The target is a ferredoxin from Haloferax: MFEIEIDRDACDGIFACLTRDERFIEDDDGLATVDPNAAGVVSVSRDGDRVVATVDGDIDDANLAAKACPPNAIVIREAET

The starting antibody Fv, with VH and VL each numbered sequentially: VH: QVQLQQSGPGLVKPSGTLSLTCAVSGASPSSGYIGSWVRQSPGRGLEWIGGILNRGRTKYSPSLKSRVTMSVDQPKNQFSLHLTSVTAADTAVYYCARQEDYSAYWGQGTLVTVSS VL: DIQLTQSPSSLSVSVGDRVTITCRASQAIKKNLAWYQQKPGKAPKLLLYAVSNLQSGVPSRFSGSGSGTDFTLTISSLQPEDFATYYCQHGLWRMFFGGGTKVEIK

Modelled complex:
């Protein structure tokens, strides 16, 4: 299980994440968020400019999405085994 | 260098289907990108029609969603637009665009006229 | 959906003038605001992305600023090749365009 954290203040809306990991979607403000209905997504929460999703699934695409984001708006945190 | 070349007929009869293809050269067909279609007319300016990811996921303008389909042909490095049940209101210059990270590349534009 | 309102709709200016074009969004957006230049018979050309970043090959006389709902494109000293229509644009996946600002020779 892992977490996806998105800093909406850092996000520039280029959607490099969406092209690498389709669990990412565009919200109504044109910024990245995580689809709560996507496979493996356990929860999605937002507090201001911070989006946190808990995911039970493939971490590799999420790491590619985070690496592709030039402003480093996306952080991937692995949970303990 | 990335180039987008548009093809497709410039004249379509009312109630027919508008079909355009965008062929991409100088970029990988497997890299992450968004392929988009945008049209421009004097009365409506620039209007987004829809977009397609290189993996085939699509999103369409709500006002056109019932009449639009898009597809990608990865081996040919192409993506296409189909707009059904056209009327004179669909007469416009149609552009394809490829957005990859911070870069945006546009096709040359195709004037499509809907007329008998 | 977001509406982008550009002002002015047209400008009549001379070479060497400082040109300022504004774009107002109907709701707050973060930094996902681009500026395009379009000349007659040509496709739009990306000038700036993420509010203030110049696209490769774009002269430094172009600059952008703003946040929230209010954004500005500035040409510090207009050149003959800068007579064109300028559009602001929000979104990448879903694209929203302003109505355009035509910059004409006085």

No experiment stands behind the structures or binding outcomes here; all are computed predictions.

## Mutant 1: VH Arg55→Thr

Carrying VH Arg55→Thr, the binder is predicted to bind like the baseline, which is the starting design. The edit swaps a long, positive CDR-H2 side chain for a short, neutral one. Neither version docks convincingly, so there are no reliable contacts to compare. Arg55 stays.

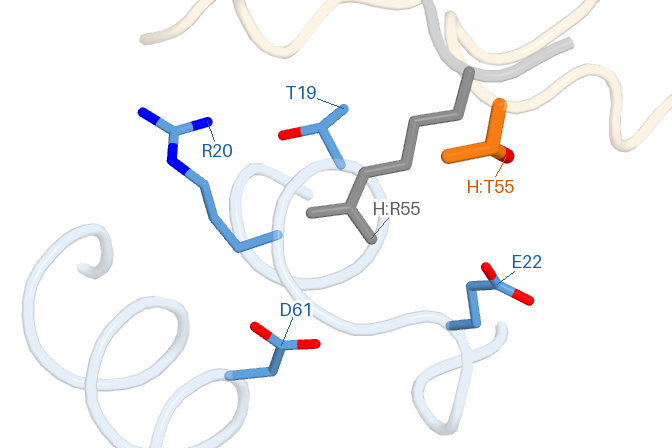
VH Arg55→Thr near target Thr19, Arg20, Glu22 and Asp61, with the old side chain gray, the new one orange and target residues blue. Dashes in these pictures mark polar contacts in a single prediction; a bond that most other predictions lack is treated as absent in the text.

## Mutant 2: VH Tyr33→Phe

If we introduce VH Tyr33→Phe, the prediction is steady binding. This CDR-H1 position keeps its ring and loses its hydroxyl. The baseline's placement is uncertain, and Phe33 only grazes target Thr19, probably too lightly to matter. The edit is dropped.

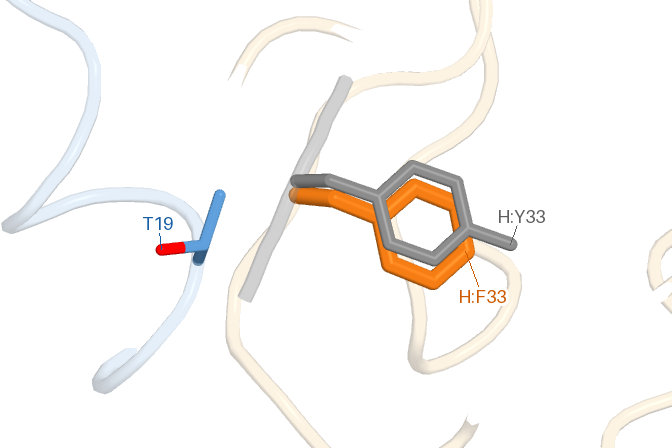
VH Tyr33→Phe beside target Thr19.

## Mutant 3: VL Met95→Leu

The VL Met95→Leu variant looks, as modelled, like neither a better nor a worse binder than the baseline. One hydrophobic residue replaces another in CDR-L3, and the docking remains unsettled. Met95 stays.

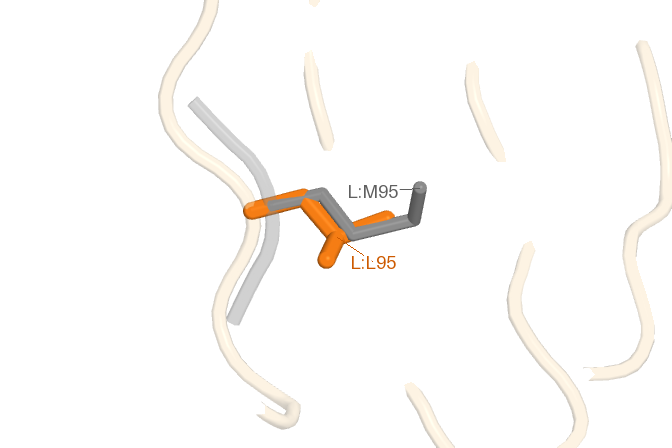
VL Met95→Leu, with no target residue close enough to draw.

## Mutant 4: VH Asp101→Thr

Carrying VH Asp101→Thr, the binder is expected to attach about as firmly as the baseline. Removing a negative charge from CDR-H3 could in principle suit this acidic target, but neither version has a dependable binding position. Asp101 stays.

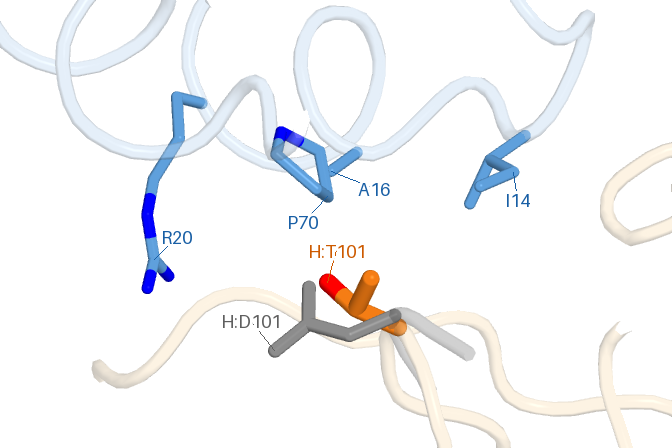
VH Asp101→Thr near target Ile14, Ala16, Arg20 and Pro70.

## Mutant 5: VL Arg94→Asn

Basically, VL Arg94→Asn leaves predicted binding where it is. CDR-L3 trades a positive charge for a short amide. With the complex ill-defined both before and after, this says little about what the position needs. Arg94 stays.

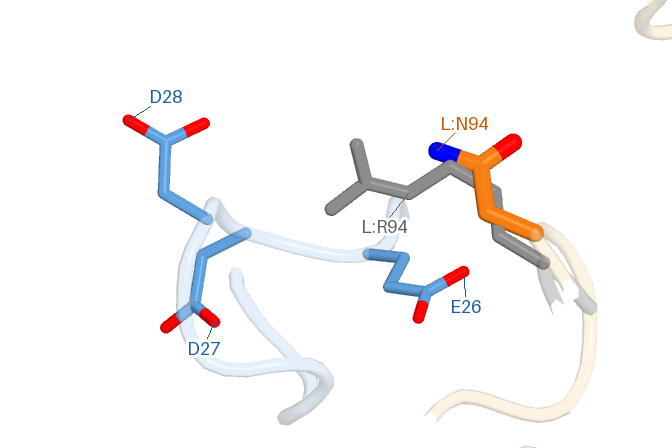
VL Arg94→Asn near target Glu26, Asp27 and Asp28.

## Mutant 6: VH Tyr33→Thr

Carrying VH Tyr33→Thr, the binder is computed to bind much like the baseline. The ring is gone, and Thr33 makes no lasting contact with the target. Tyr, Phe and Thr all fare alike, suggesting that this position contributes little in the starting design. The edit is dropped.

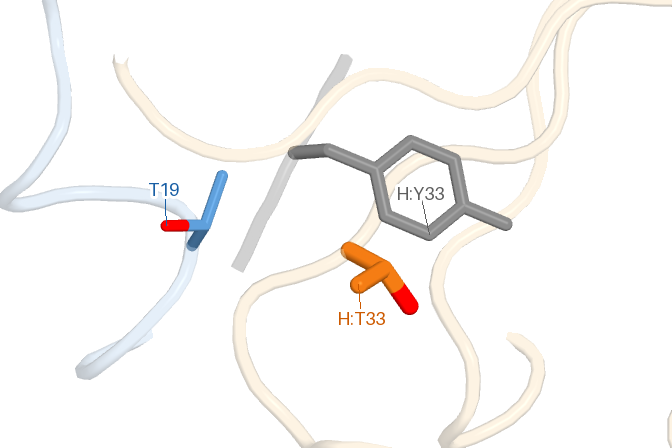
VH Tyr33→Thr beside target Thr19.

## Mutant 7: VH Gln99→Arg

If we introduce VH Gln99→Arg, we see tighter predicted binding. Where the baseline has no reliable docking, the mutant rests this CDR-H3 side chain against target Phe15. Arginine's long chain and flat, charged tip suit an aromatic ring, and the added positive charge may also help on an acidic target. This mutant becomes the baseline.

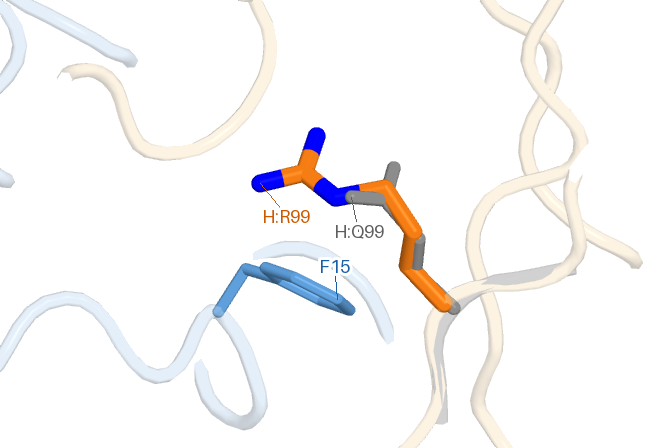
VH Gln99→Arg beside target Phe15.

## Mutant 8: VL Asn32→Val

The VL Asn32→Val variant looks like a better binder than the baseline in the predictions. In CDR-L1, Asn32 lies against target Gly13 and hydrogen-bonds to the backbone of target Gly30. Val32 gives up that bond, keeps the Gly13 contact and adds packing on target Cys11 and Leu31.

Its neighbours engage too: VL Lys30 forms a salt bridge with target Asp9, and VL Lys31 packs on target Asp12, although VH Tyr102 leaves target Pro70. A compact nonpolar side chain seems to fit this patch and seat the loop better. Val32 is carried forward.

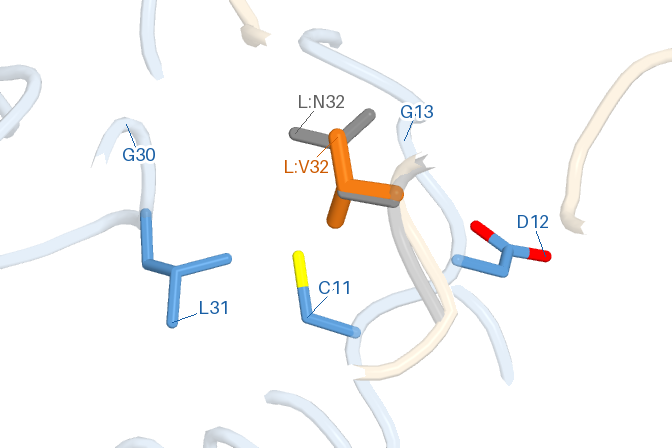
VL Asn32→Val among target Cys11, Asp12, Gly13, Gly30 and Leu31.

## Mutant 9: VH Tyr33→Phe

Carrying VH Tyr33→Phe, now alongside VH Arg99 and VL Val32, the binder is predicted to attach about as firmly as the baseline. Either ring just brushes target Thr19, so the hydroxyl appears to have no job at the interface. Tyr33 stays.

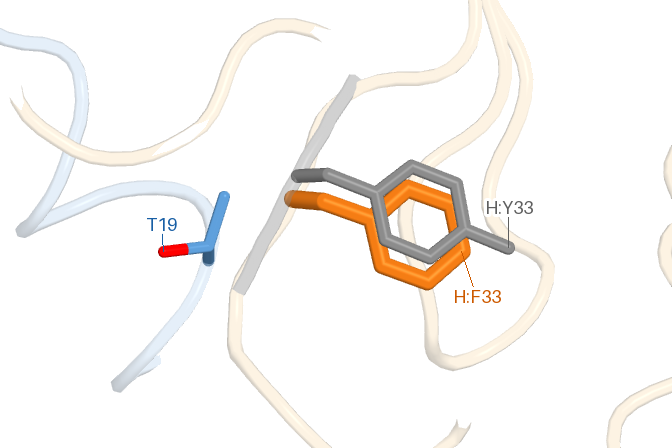
VH Tyr33→Phe next to target Thr19.

## Mutant 10: VH Glu100→Gln

Basically, VH Glu100→Gln pushes computed binding neither up nor down. The edit removes a CDR-H3 charge while keeping the shape, and both residues only skim target Phe15. Shedding a negative charge is evidently not enough at such a marginal contact. Glu100 stays.

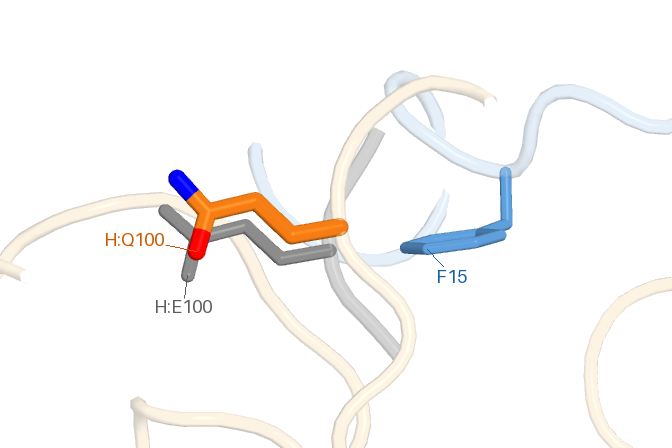
VH Glu100→Gln beside target Phe15.

## Mutant 11: VL Lys30→Leu

Carrying VL Lys30→Leu, the binder is predicted to bind worse than the baseline. Lys30, in CDR-L1, forms salt bridges with target Asp9 and Asp49 while lying along target Leu31. Leucine keeps the Leu31 contact and reaches target Arg8, but cannot pair with the acids.

Elsewhere, VL Val32 loses target Cys11, VL His90 loses target Gly30, and VH Tyr102 shifts from target Asp12 to Pro70. The likely lesson is that packing cannot replace the positive charge here. Lys30 stays.

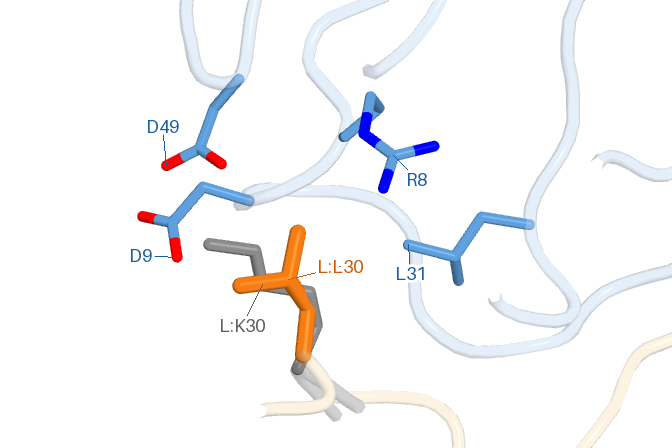
VL Lys30→Leu among target Arg8, Asp9, Leu31 and Asp49.

## Mutant 12: VL Gly91→Ser

If we introduce VL Gly91→Ser, the model gives looser binding. Gly91, in CDR-L3, makes only faint contact with target Glu26 and Gly30. Serine adds a hydrogen bond to Glu26, and VH Tyr102 picks up target Pro70. However, VH Ile34 and Arg99 come off target Phe15, and VL Ile2 comes off target Asp29.

The loop may need glycine's small size or backbone freedom more than another hydrogen bond, though the contacts do not establish this. Gly91 stays.

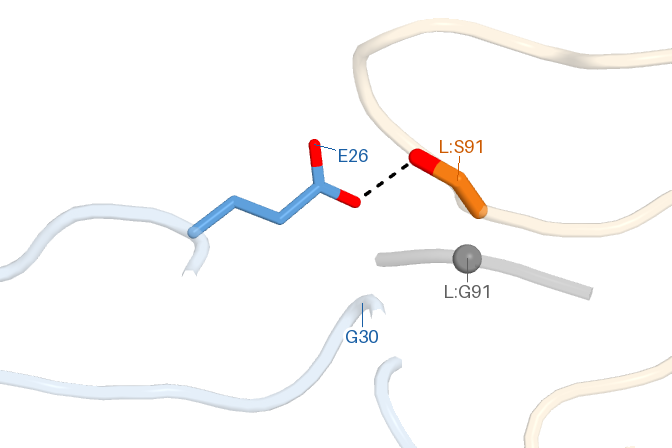
VL Gly91→Ser near target Glu26 and Gly30.

## Mutant 13: VH Arg57→Tyr

The VH Arg57→Tyr variant is modelled as a worse binder than the baseline. From CDR-H2, Arg57 packs on target Glu22, hydrogen-bonds to its backbone and forms a salt bridge with target Asp35. Tyr57 holds no consistent contact.

New hydrogen bonds, from VH Arg55 to the backbone of target Thr19 and between the backbones of VL Leu92 and target Gly30, do not compensate. This site probably needs arginine's reach, charge and hydrogen-bond donors. Arg57 stays.

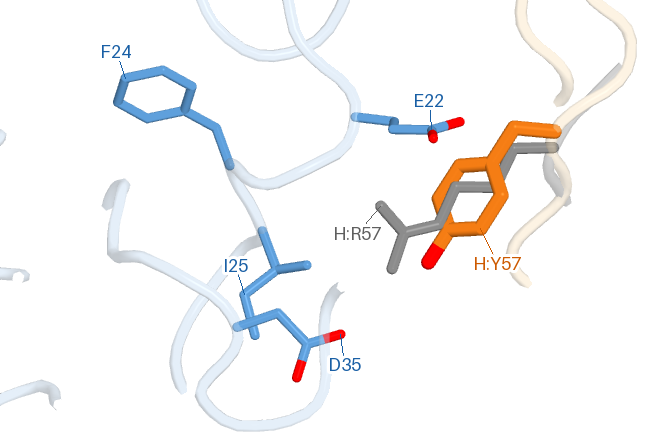
VH Arg57→Tyr near target Glu22, Phe24, Ile25 and Asp35.

## Mutant 14: VH Arg55→Leu

Carrying VH Arg55→Leu, the binder is expected to hold the target about as firmly as the baseline does. Arg55 has a salt bridge with target Asp61, whereas Leu55 finds no stable partner. Meanwhile, VL Lys30 gains packing on target Arg8.

The lost bridge may be worth little, as solvent-exposed charge pairs often are, or the new packing may offset it. The edit is dropped.

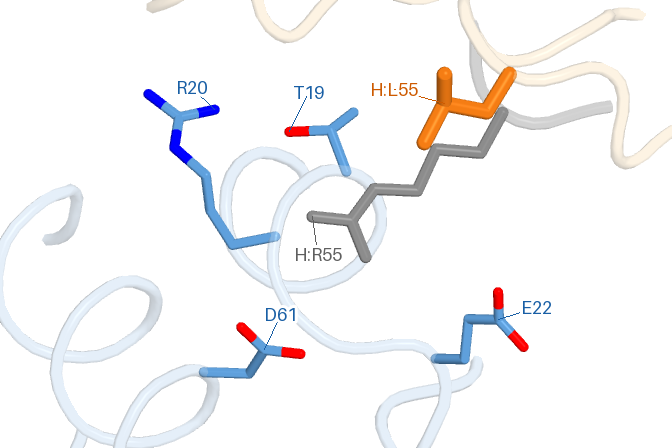
VH Arg55→Leu near target Thr19, Arg20, Glu22 and Asp61.

## Mutant 15: VL Leu92→Gly

Basically, VL Leu92→Gly pushes predicted binding upward. Leu92, in CDR-L3, packs on target Gly13, Glu26, Leu31 and Ala32, and its backbone hydrogen-bonds to Glu26. Glycine gives up the packing, keeps that bond and adds a backbone-to-backbone hydrogen bond with target Gly13. VL Lys31 also gains a hydrogen bond to the backbone of target Ala10. Removing the side chain plausibly lets the main chains come closer.

VH Tyr102 gains target Pro70, while VH Ile34 and Arg99 lose target Phe15 and VL Ile2 loses target Asp29. The same shifts accompany the opposite outcome in mutant 12, so they alone explain neither result. Gly92 joins the baseline.

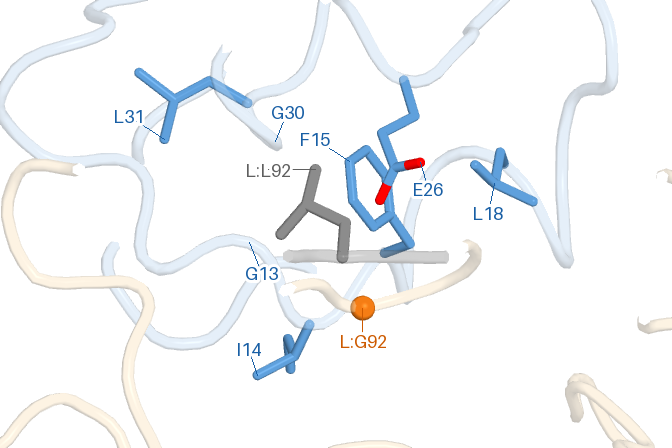
VL Leu92→Gly among target Gly13, Ile14, Phe15, Leu18, Glu26, Gly30 and Leu31.

## Mutant 16: VH Leu53→Thr

Carrying VH Leu53→Thr, the binder is predicted to bind far better than the baseline. Leu53, in CDR-H2, packs on target Leu18 and Glu22, while the smaller Thr53 sits against target Thr19. VH Arg57 now packs on target Leu18 and gains hydrogen bonds to the backbones of target Leu18 and Phe24.

Leucine may have been occupying space that Arg57 uses better. The gain comes despite the loss of a salt bridge between VH Asp101 and target Arg20, and of the bond from the VL Gly92 backbone to target Glu26. Thr53 is kept.

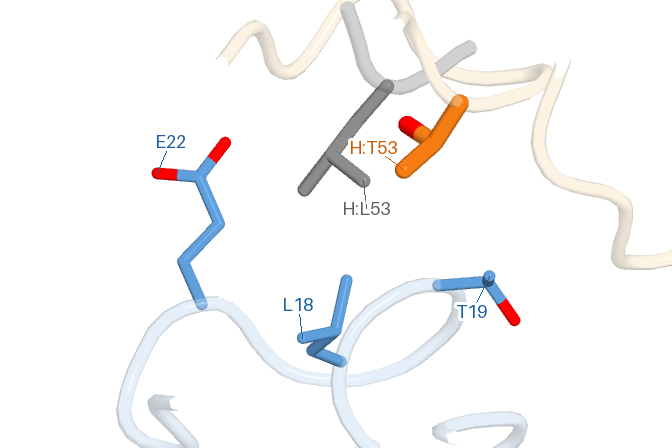
VH Leu53→Thr near target Leu18, Thr19 and Glu22.

## The final design

Mutant 16 is the best design overall, combining VH Leu53→Thr/Gln99→Arg with VL Asn32→Val/Leu92→Gly. It is predicted to bind far better than the starting design, and its interface is modelled with confidence.

Its sequence: VH: QVQLQQSGPGLVKPSGTLSLTCAVSGASPSSGYIGSWVRQSPGRGLEWIGGITNRGRTKYSPSLKSRVTMSVDQPKNQFSLHLTSVTAADTAVYYCARREDYSAYWGQGTLVTVSS VL: DIQLTQSPSSLSVSVGDRVTITCRASQAIKKVLAWYQQKPGKAPKLLLYAVSNLQSGVPSRFSGSGSGTDFTLTISSLQPEDFATYYCQHGGWRMFFGGGTKVEIK

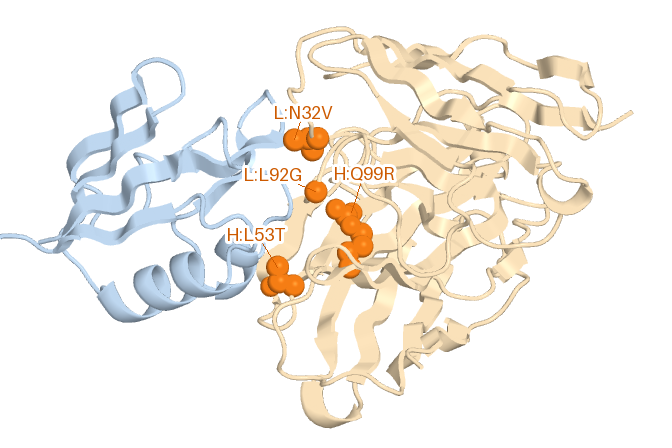
The whole final complex, with the target pale blue, the binder pale orange and the side chains that differ from the start as orange spheres.

## What this target wants

The predictions favor long, positive side chains at particular sites. VL Lys30 pairs with target Asp9 and Asp49, and VH Arg57 hydrogen-bonds to the backbone of target Leu18, Glu22 and Phe24. Avoid Leu at the first and Tyr at the second. VH Arg99 helps when introduced, but has no clear target contact in the final design, so its lasting role is uncertain.

Beside those anchors, they favor compact residues: VL Val32 against target Gly13 and Leu31, VH Thr53 against target Thr19, and glycine at VL 91 and 92, where the main chain meets target Gly13. Avoid leucine at VH 53 and VL 92, and even serine at VL 91.

Other positions support the final interface but have not been varied in it. VL Trp93 covers target Phe15, Leu18 and Glu26, while VL Arg94 and Lys31 form salt bridges with target Glu26 and Asp12, respectively. VH Tyr102 spans target Asp12, Ile14 and Pro70. VH Arg55 reaches target Arg20 and Asp61, although it tolerates replacement in earlier baselines. The edits tried at the peripheral VH 33 and VH 100 bring no predicted gain.